# Mutating a nanobody against the UPF0342 protein GX532_01655

The target is the UPF0342 protein GX532_01655 from Bacillota, or possibly one domain of it.

Target sequence: MIYDQAHKLARAIRASSEYRDLKAAQKQLEKNEESQKVLHDFQAKQFEIQTLQMLGQEVSLEKKEEFEKMSEVLQFHPTVQDYLQAEYRMIKIMGDIQKIITDALGLDRFEVEE

Starting nanobody, numbered sequentially along the chain: QVQLVESGGGVVQTGDSLMLSCTVSGHTLNLHIAGWFRQTPRKQREFVAAISLSGGSTIYGNSVKGRFTVSRDNAKNMVYLRMNSLKPEDTAVYFCAVSRLPVRPTEPEEDYDYWGQGTQVTVSS

Every structure and binding effect here is a computational prediction, not an experimental measurement.

## The CDR2 and CDR3 loops

How does S54R+Y112M compare with the starting nanobody, our first parent sequence? It probably binds far worse. In the parent, S54 in CDR2 rests against target E72, and Y112 in CDR3 makes a backbone hydrogen bond to target K92. Arginine might seem a natural partner for E72, but the mutant has no reliable docked position, and either mutation could be responsible.

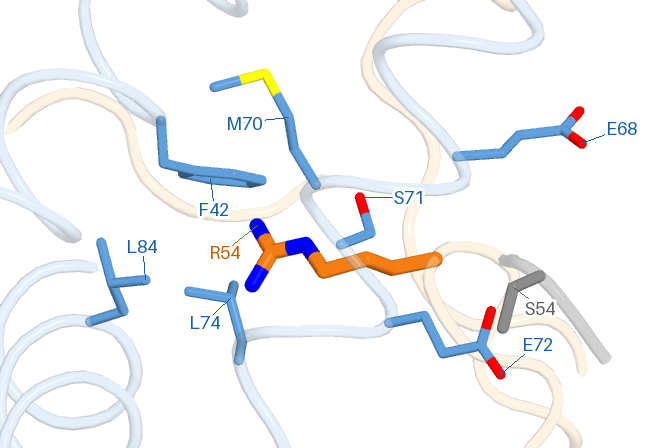
S54R laid onto the parent's pose near target S71 and E72, with the old side chain gray, the new one orange and target residues blue. The close-ups each come from a single predicted structure, whose polar contacts are dashed; a bond that most other predictions lack is treated as absent in the text.

What's the verdict on R100L+D111R in CDR3? Unfavorable, with weaker binding predicted. The parent's R100 and D111 both lie against target Y88, and D111 also makes a backbone hydrogen bond to it and a salt bridge with target R89. The mutant's placement is uncertain. Putting a positive charge beside R89 is a plausible cause, though R100L may contribute.

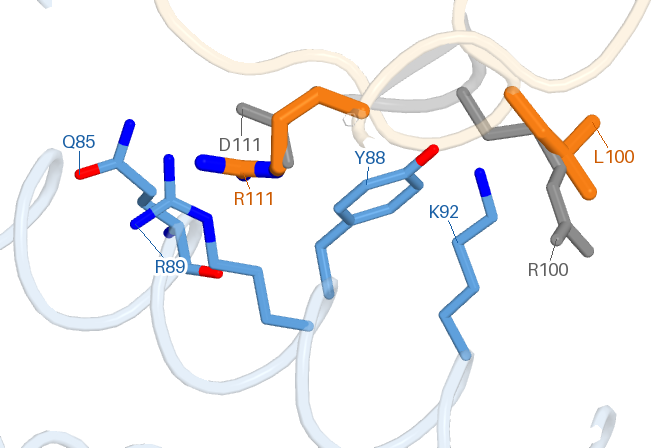
R100L+D111R laid onto the parent's pose, with target Q85, Y88, R89 and K92.

What does L101M do to binding? It boosts predicted binding. Methionine sits against target Q85 and Y88, just as leucine did, and the binder's V103 now also contacts Q85. An unbranched, flexible side chain may let this stretch of CDR3 settle more snugly on the helix. L101M joins the parent sequence.

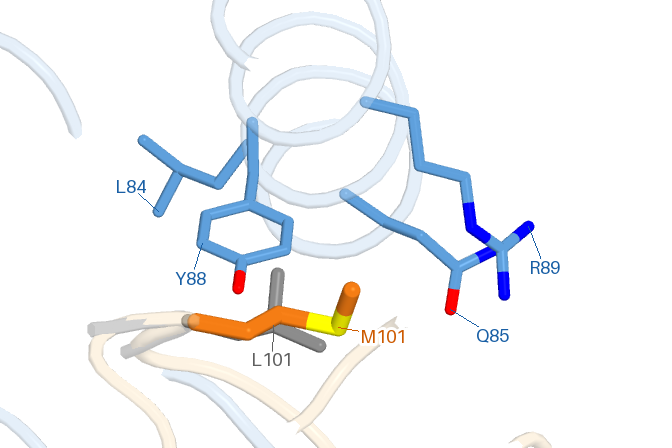
L101M beside target L84, Q85, Y88 and R89.

Would M101W+R104Q be preferred over this parent? No, the parent is predicted to bind far better. Tryptophan keeps the contact with target Y88 but loses Q85. R104 hydrogen-bonded to target Q81 and formed a salt bridge with D82, whereas the shorter, neutral glutamine only grazes Q81. Both losses may matter.

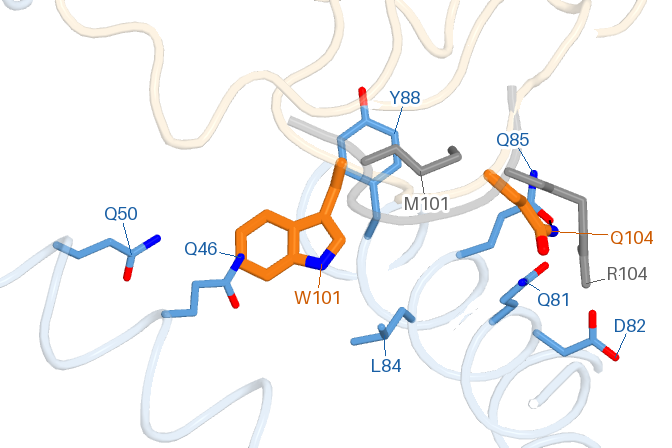
M101W+R104Q with target Q81, D82, Q85 and Y88.

Does R100I+Y112F weaken or strengthen binding? It weakens predicted binding greatly, and no dependable pose emerges. In this parent, R100 leans on target Y88, while Y112 only brushes Y88 and K92. Losing a charge and a hydroxyl might disturb the shape of CDR3, but these modest contacts do not explain so large a drop.

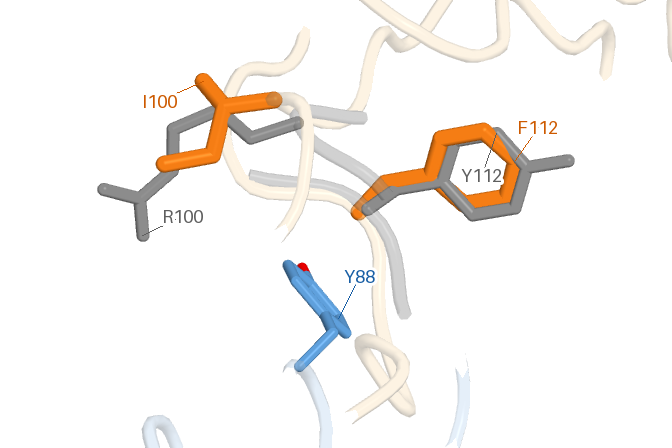
R100I+Y112F laid onto the parent's pose beside target Y88.

How would G56Y+R104H change the interaction? It would probably weaken it. In CDR2, tyrosine reaches target E72 where glycine only skimmed Q75, but the binder's framework residue N74 stops packing against target E68. Histidine at 104 keeps a hydrogen bond to target Q81 without the packing or the D82 salt bridge. Both mutants lacking R104 lose that bridge, which suggests it matters, although each carries a second mutation.

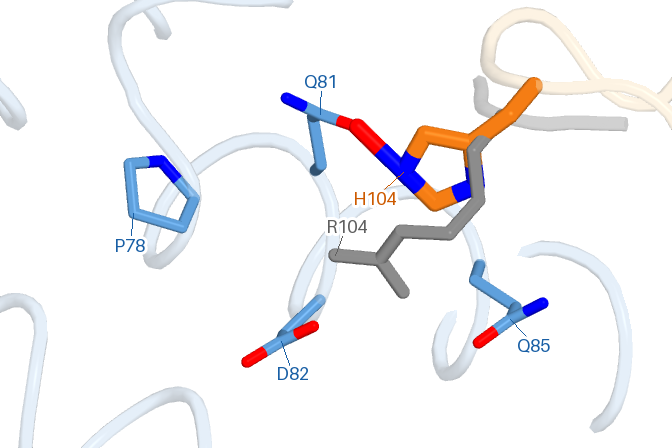
R104H near target P78, Q81, D82 and Q85.

How does L53K+M101E measure up against the parent sequence? It probably underperforms by a wide margin. L53 in CDR2 was nestled against target F67 and E68, and M101 against Q85 and Y88. The mutant cannot be placed with confidence. Each mutation puts a charge beside an aromatic ring, and the cost of shedding water there may be too high.

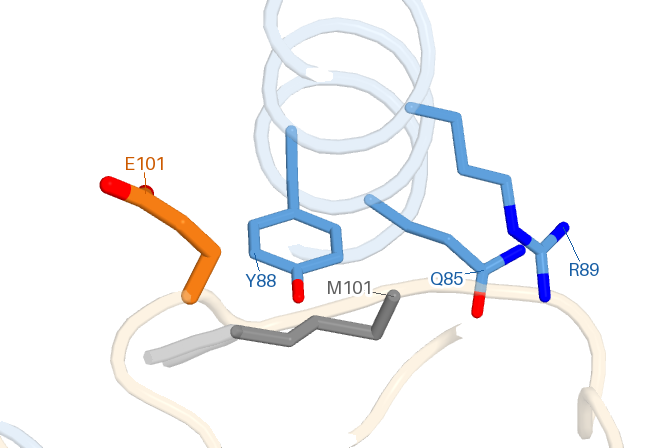
M101E laid onto the parent's pose, with target Q85, Y88 and R89.

## The surfaces around target F67 and Y88

What's the verdict on H27Y+H32Y in CDR1? Indifferent, with no real change in predicted binding. Tyrosine at 27 packs against target Q53, which histidine scarcely reached. At 32, histidine's contact with target F67 is lost, and tyrosine finds no stable partner. The gain and loss may cancel, and the parent sequence stays.

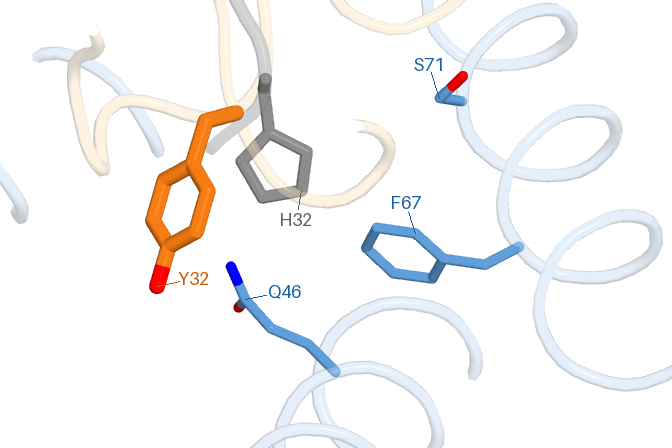
H32Y near target Q46, F67 and S71.

Briefly, how does S99W affect binding? It sharply erodes predicted binding. S99 in CDR3 hydrogen-bonded to target Y88 in the starting design and only just reaches it in the current parent. With tryptophan there is no trustworthy pose. A light contact need not mean spare room, and the large ring may crowd the loop or the target.

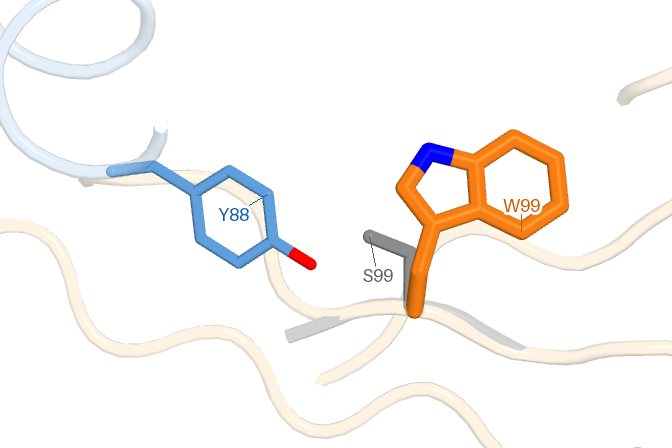
S99W laid onto the parent's pose beside target Y88.

Would V103L be preferred for engaging the target? No, the parent is expected to bind better. Valine in CDR3 fits against target Q81, L84 and Q85, whereas leucine retains only a glancing contact with Q85. The larger side chain makes less contact, suggesting that this site has little room.

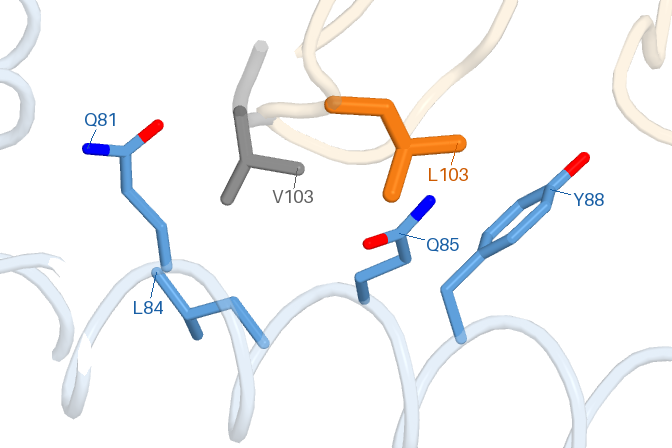
V103L with target Q81, L84, Q85 and Y88.

Does L53I weaken or strengthen binding? Neither, as predicted binding holds about steady. Isoleucine gives up leucine's packing against target F67 and E68, and the binder's N74 also stops packing against E68. These contacts therefore seem dispensable. The mutation is not carried forward.

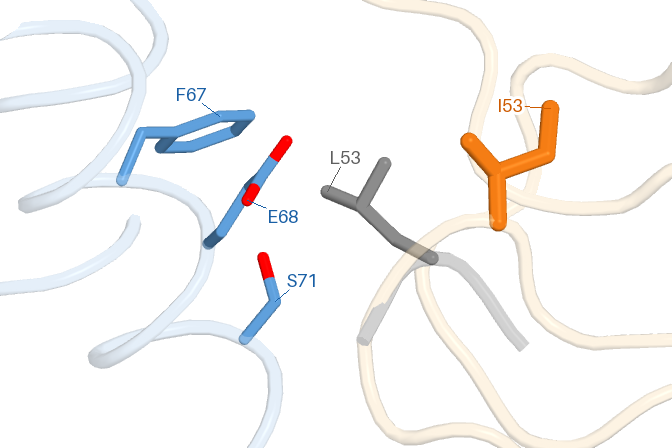
L53I near target F67, E68 and S71.

How would S54L+D113W change the interaction? It would probably weaken it severely, and the mutant has no convincing pose. S54 sat against target E72. D113 in CDR3 packed against and hydrogen-bonded to target Y88, while forming a salt bridge with K92. Tryptophan cannot supply that negative charge, though the bulkier residue at 54 could also be at fault.

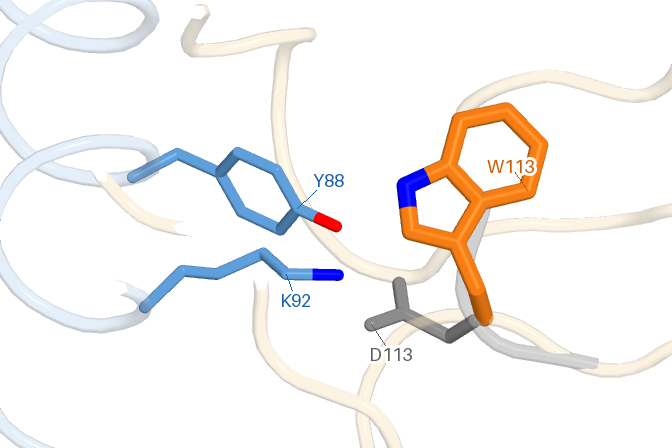
D113W laid onto the parent's pose, with target Y88 and K92.

How does H32R compare with the parent sequence? It probably binds far worse. Arginine keeps histidine's contact with target F67 and adds a hydrogen bond to S71. But the nanobody shifts, and its L29, L53 and S54 lose their packing against target Q53, E68 and E72, respectively. The longer side chain seems to win a local bond at the expense of the overall fit.

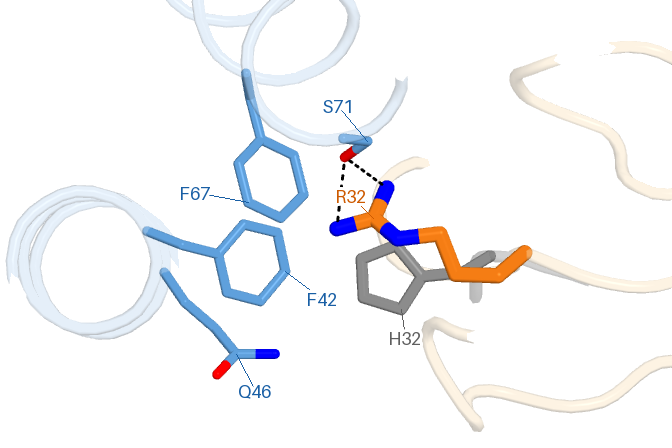
H32R with target F42, Q46, F67 and S71.

## The stretch from target S71 to K92

What's the verdict on V103S+T106S in CDR3? Favorable, with much stronger binding predicted. Serine at 103 keeps the contact with target Q85 and trades valine's packing against Q81 and L84 for a hydrogen bond to the Q81 backbone. Position 106 only grazes target R89, before and after.

Elsewhere, the binder's H32 gains contact with target F42, and S54 settles against target S71 and hydrogen-bonds to its backbone. The binder's L29 stops packing against target Q53, while L53 loses its packing and N74 its hydrogen bond with target E68. A small polar residue at 103 may seat the loop better, which fits the V103L result, but neither serine is tested alone. Both join the parent sequence.

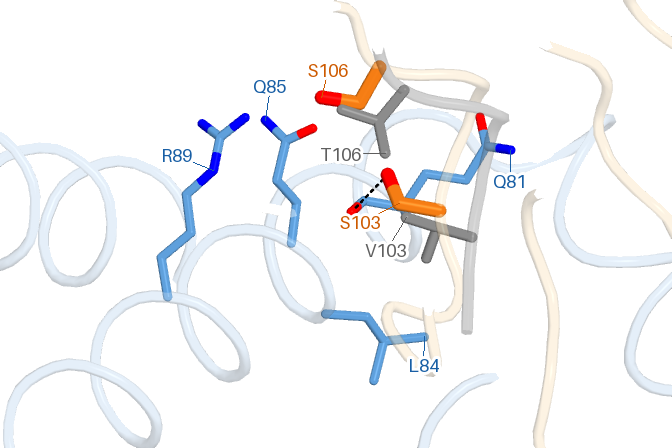
V103S+T106S with target Q81, L84, Q85 and R89.

In short, what does G55Y do to binding? It erodes predicted binding badly. Glycine in CDR2 lightly touched target E72 and Q75, and tyrosine skims these, S71 and Q81 without settling on any. The nanobody moves, losing the hydrogen bonds from N30 to target Q53 and from S54 to the target S71 backbone, along with H32's contact with target F42. The ring seems poorly accommodated in this sequence.

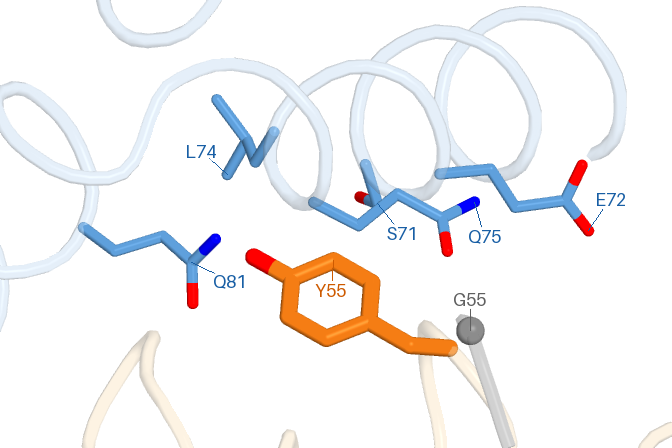
G55Y near target S71, E72, L74, Q75 and Q81.

Would G55Y+R100E be preferred over the same parent? Yes, it is predicted to bind better. Here the tyrosine lies against target E72 and Q75 and hydrogen-bonds to Q81, although the binder's S54 loses its bond to the target S71 backbone and its packing against E72.

The only difference from the previous mutant is R100E, so the tyrosine's outcome depends on it. Yet arginine and glutamate at 100 both make only slight contact with target Y88, so direct contacts do not explain the reversal. Glutamate may better suit a region bearing target R89 and K92, or alter the loop's shape. Both mutations enter the parent sequence.

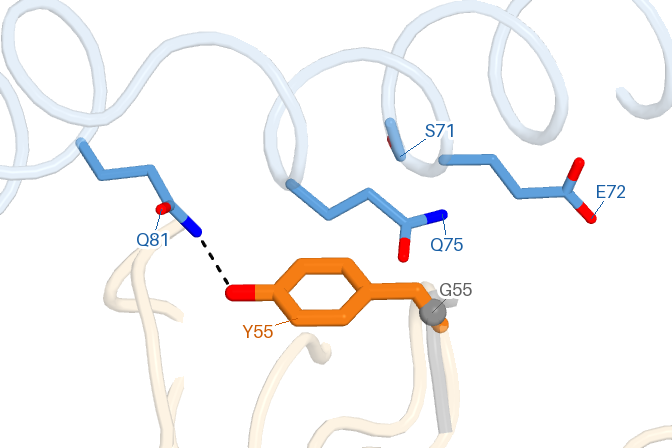
G55Y with target S71, E72, Q75 and Q81.

Does Y112R weaken or strengthen binding? It greatly weakens predicted binding, leaving no reliable pose. Y112 hydrogen-bonds to target K92 through its backbone, which arginine could in principle do too. A positive charge near K92 may be unwelcome. However, the mutants with neutral methionine or phenylalanine here also fare badly, albeit with second mutations, so tyrosine itself may help support the loop.

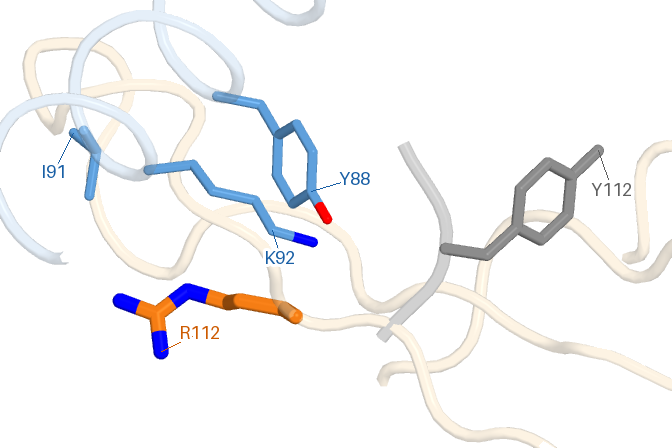
Y112R laid onto the parent's pose, with target Y88, I91 and K92.

## What this target wants from a binder

The best design carries G55Y+R100E+L101M+V103S+T106S. It has a confidently modelled interface and is predicted to bind far better than the starting nanobody.

Final sequence: QVQLVESGGGVVQTGDSLMLSCTVSGHTLNLHIAGWFRQTPRKQREFVAAISLSYGSTIYGNSVKGRFTVSRDNAKNMVYLRMNSLKPEDTAVYFCAVSEMPSRPSEPEEDYDYWGQGTQVTVSS

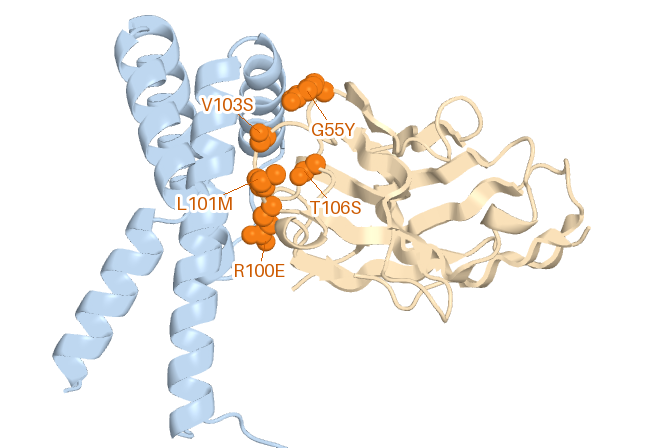
The final complex, with the target pale blue, the binder pale orange and side chains that differ from the start as orange spheres.

The predictions favor a CDR3 that matches the charges along the target helix from Q81 to K92. The binder's R104 pairs with target D82, D111 with R89, and D113 with K92, while backbone hydrogen bonds from binder residues 110 to 112 hold target Y88 and K92. Nonpolar contact comes from a flexible M101 against target Q85 and Y88, and from P102 against F42 and L84. Small side chains are favored at binder positions 99 and 103, with serine at 103 supported as a pair with S106, and tyrosine is best kept at 112.

In CDR1, the modelled L29 rests against target I49, K64 and F67, N30 hydrogen-bonds to Q53, and H32 contacts F42 and F67. In CDR2, a small S54 sits against target S71. Y55 spans target E72, Q75 and Q81, but is favored only alongside E100.

The predictions argue against removing the charges at binder positions 104, 111 and 113, or adding charge at 53 and 101, though that evidence comes from double mutants. Single mutants argue against tryptophan at 99, leucine at 103, and arginine at 32 or 112. Above all, a new contact appears worthwhile only when the rest of the nanobody stays well seated.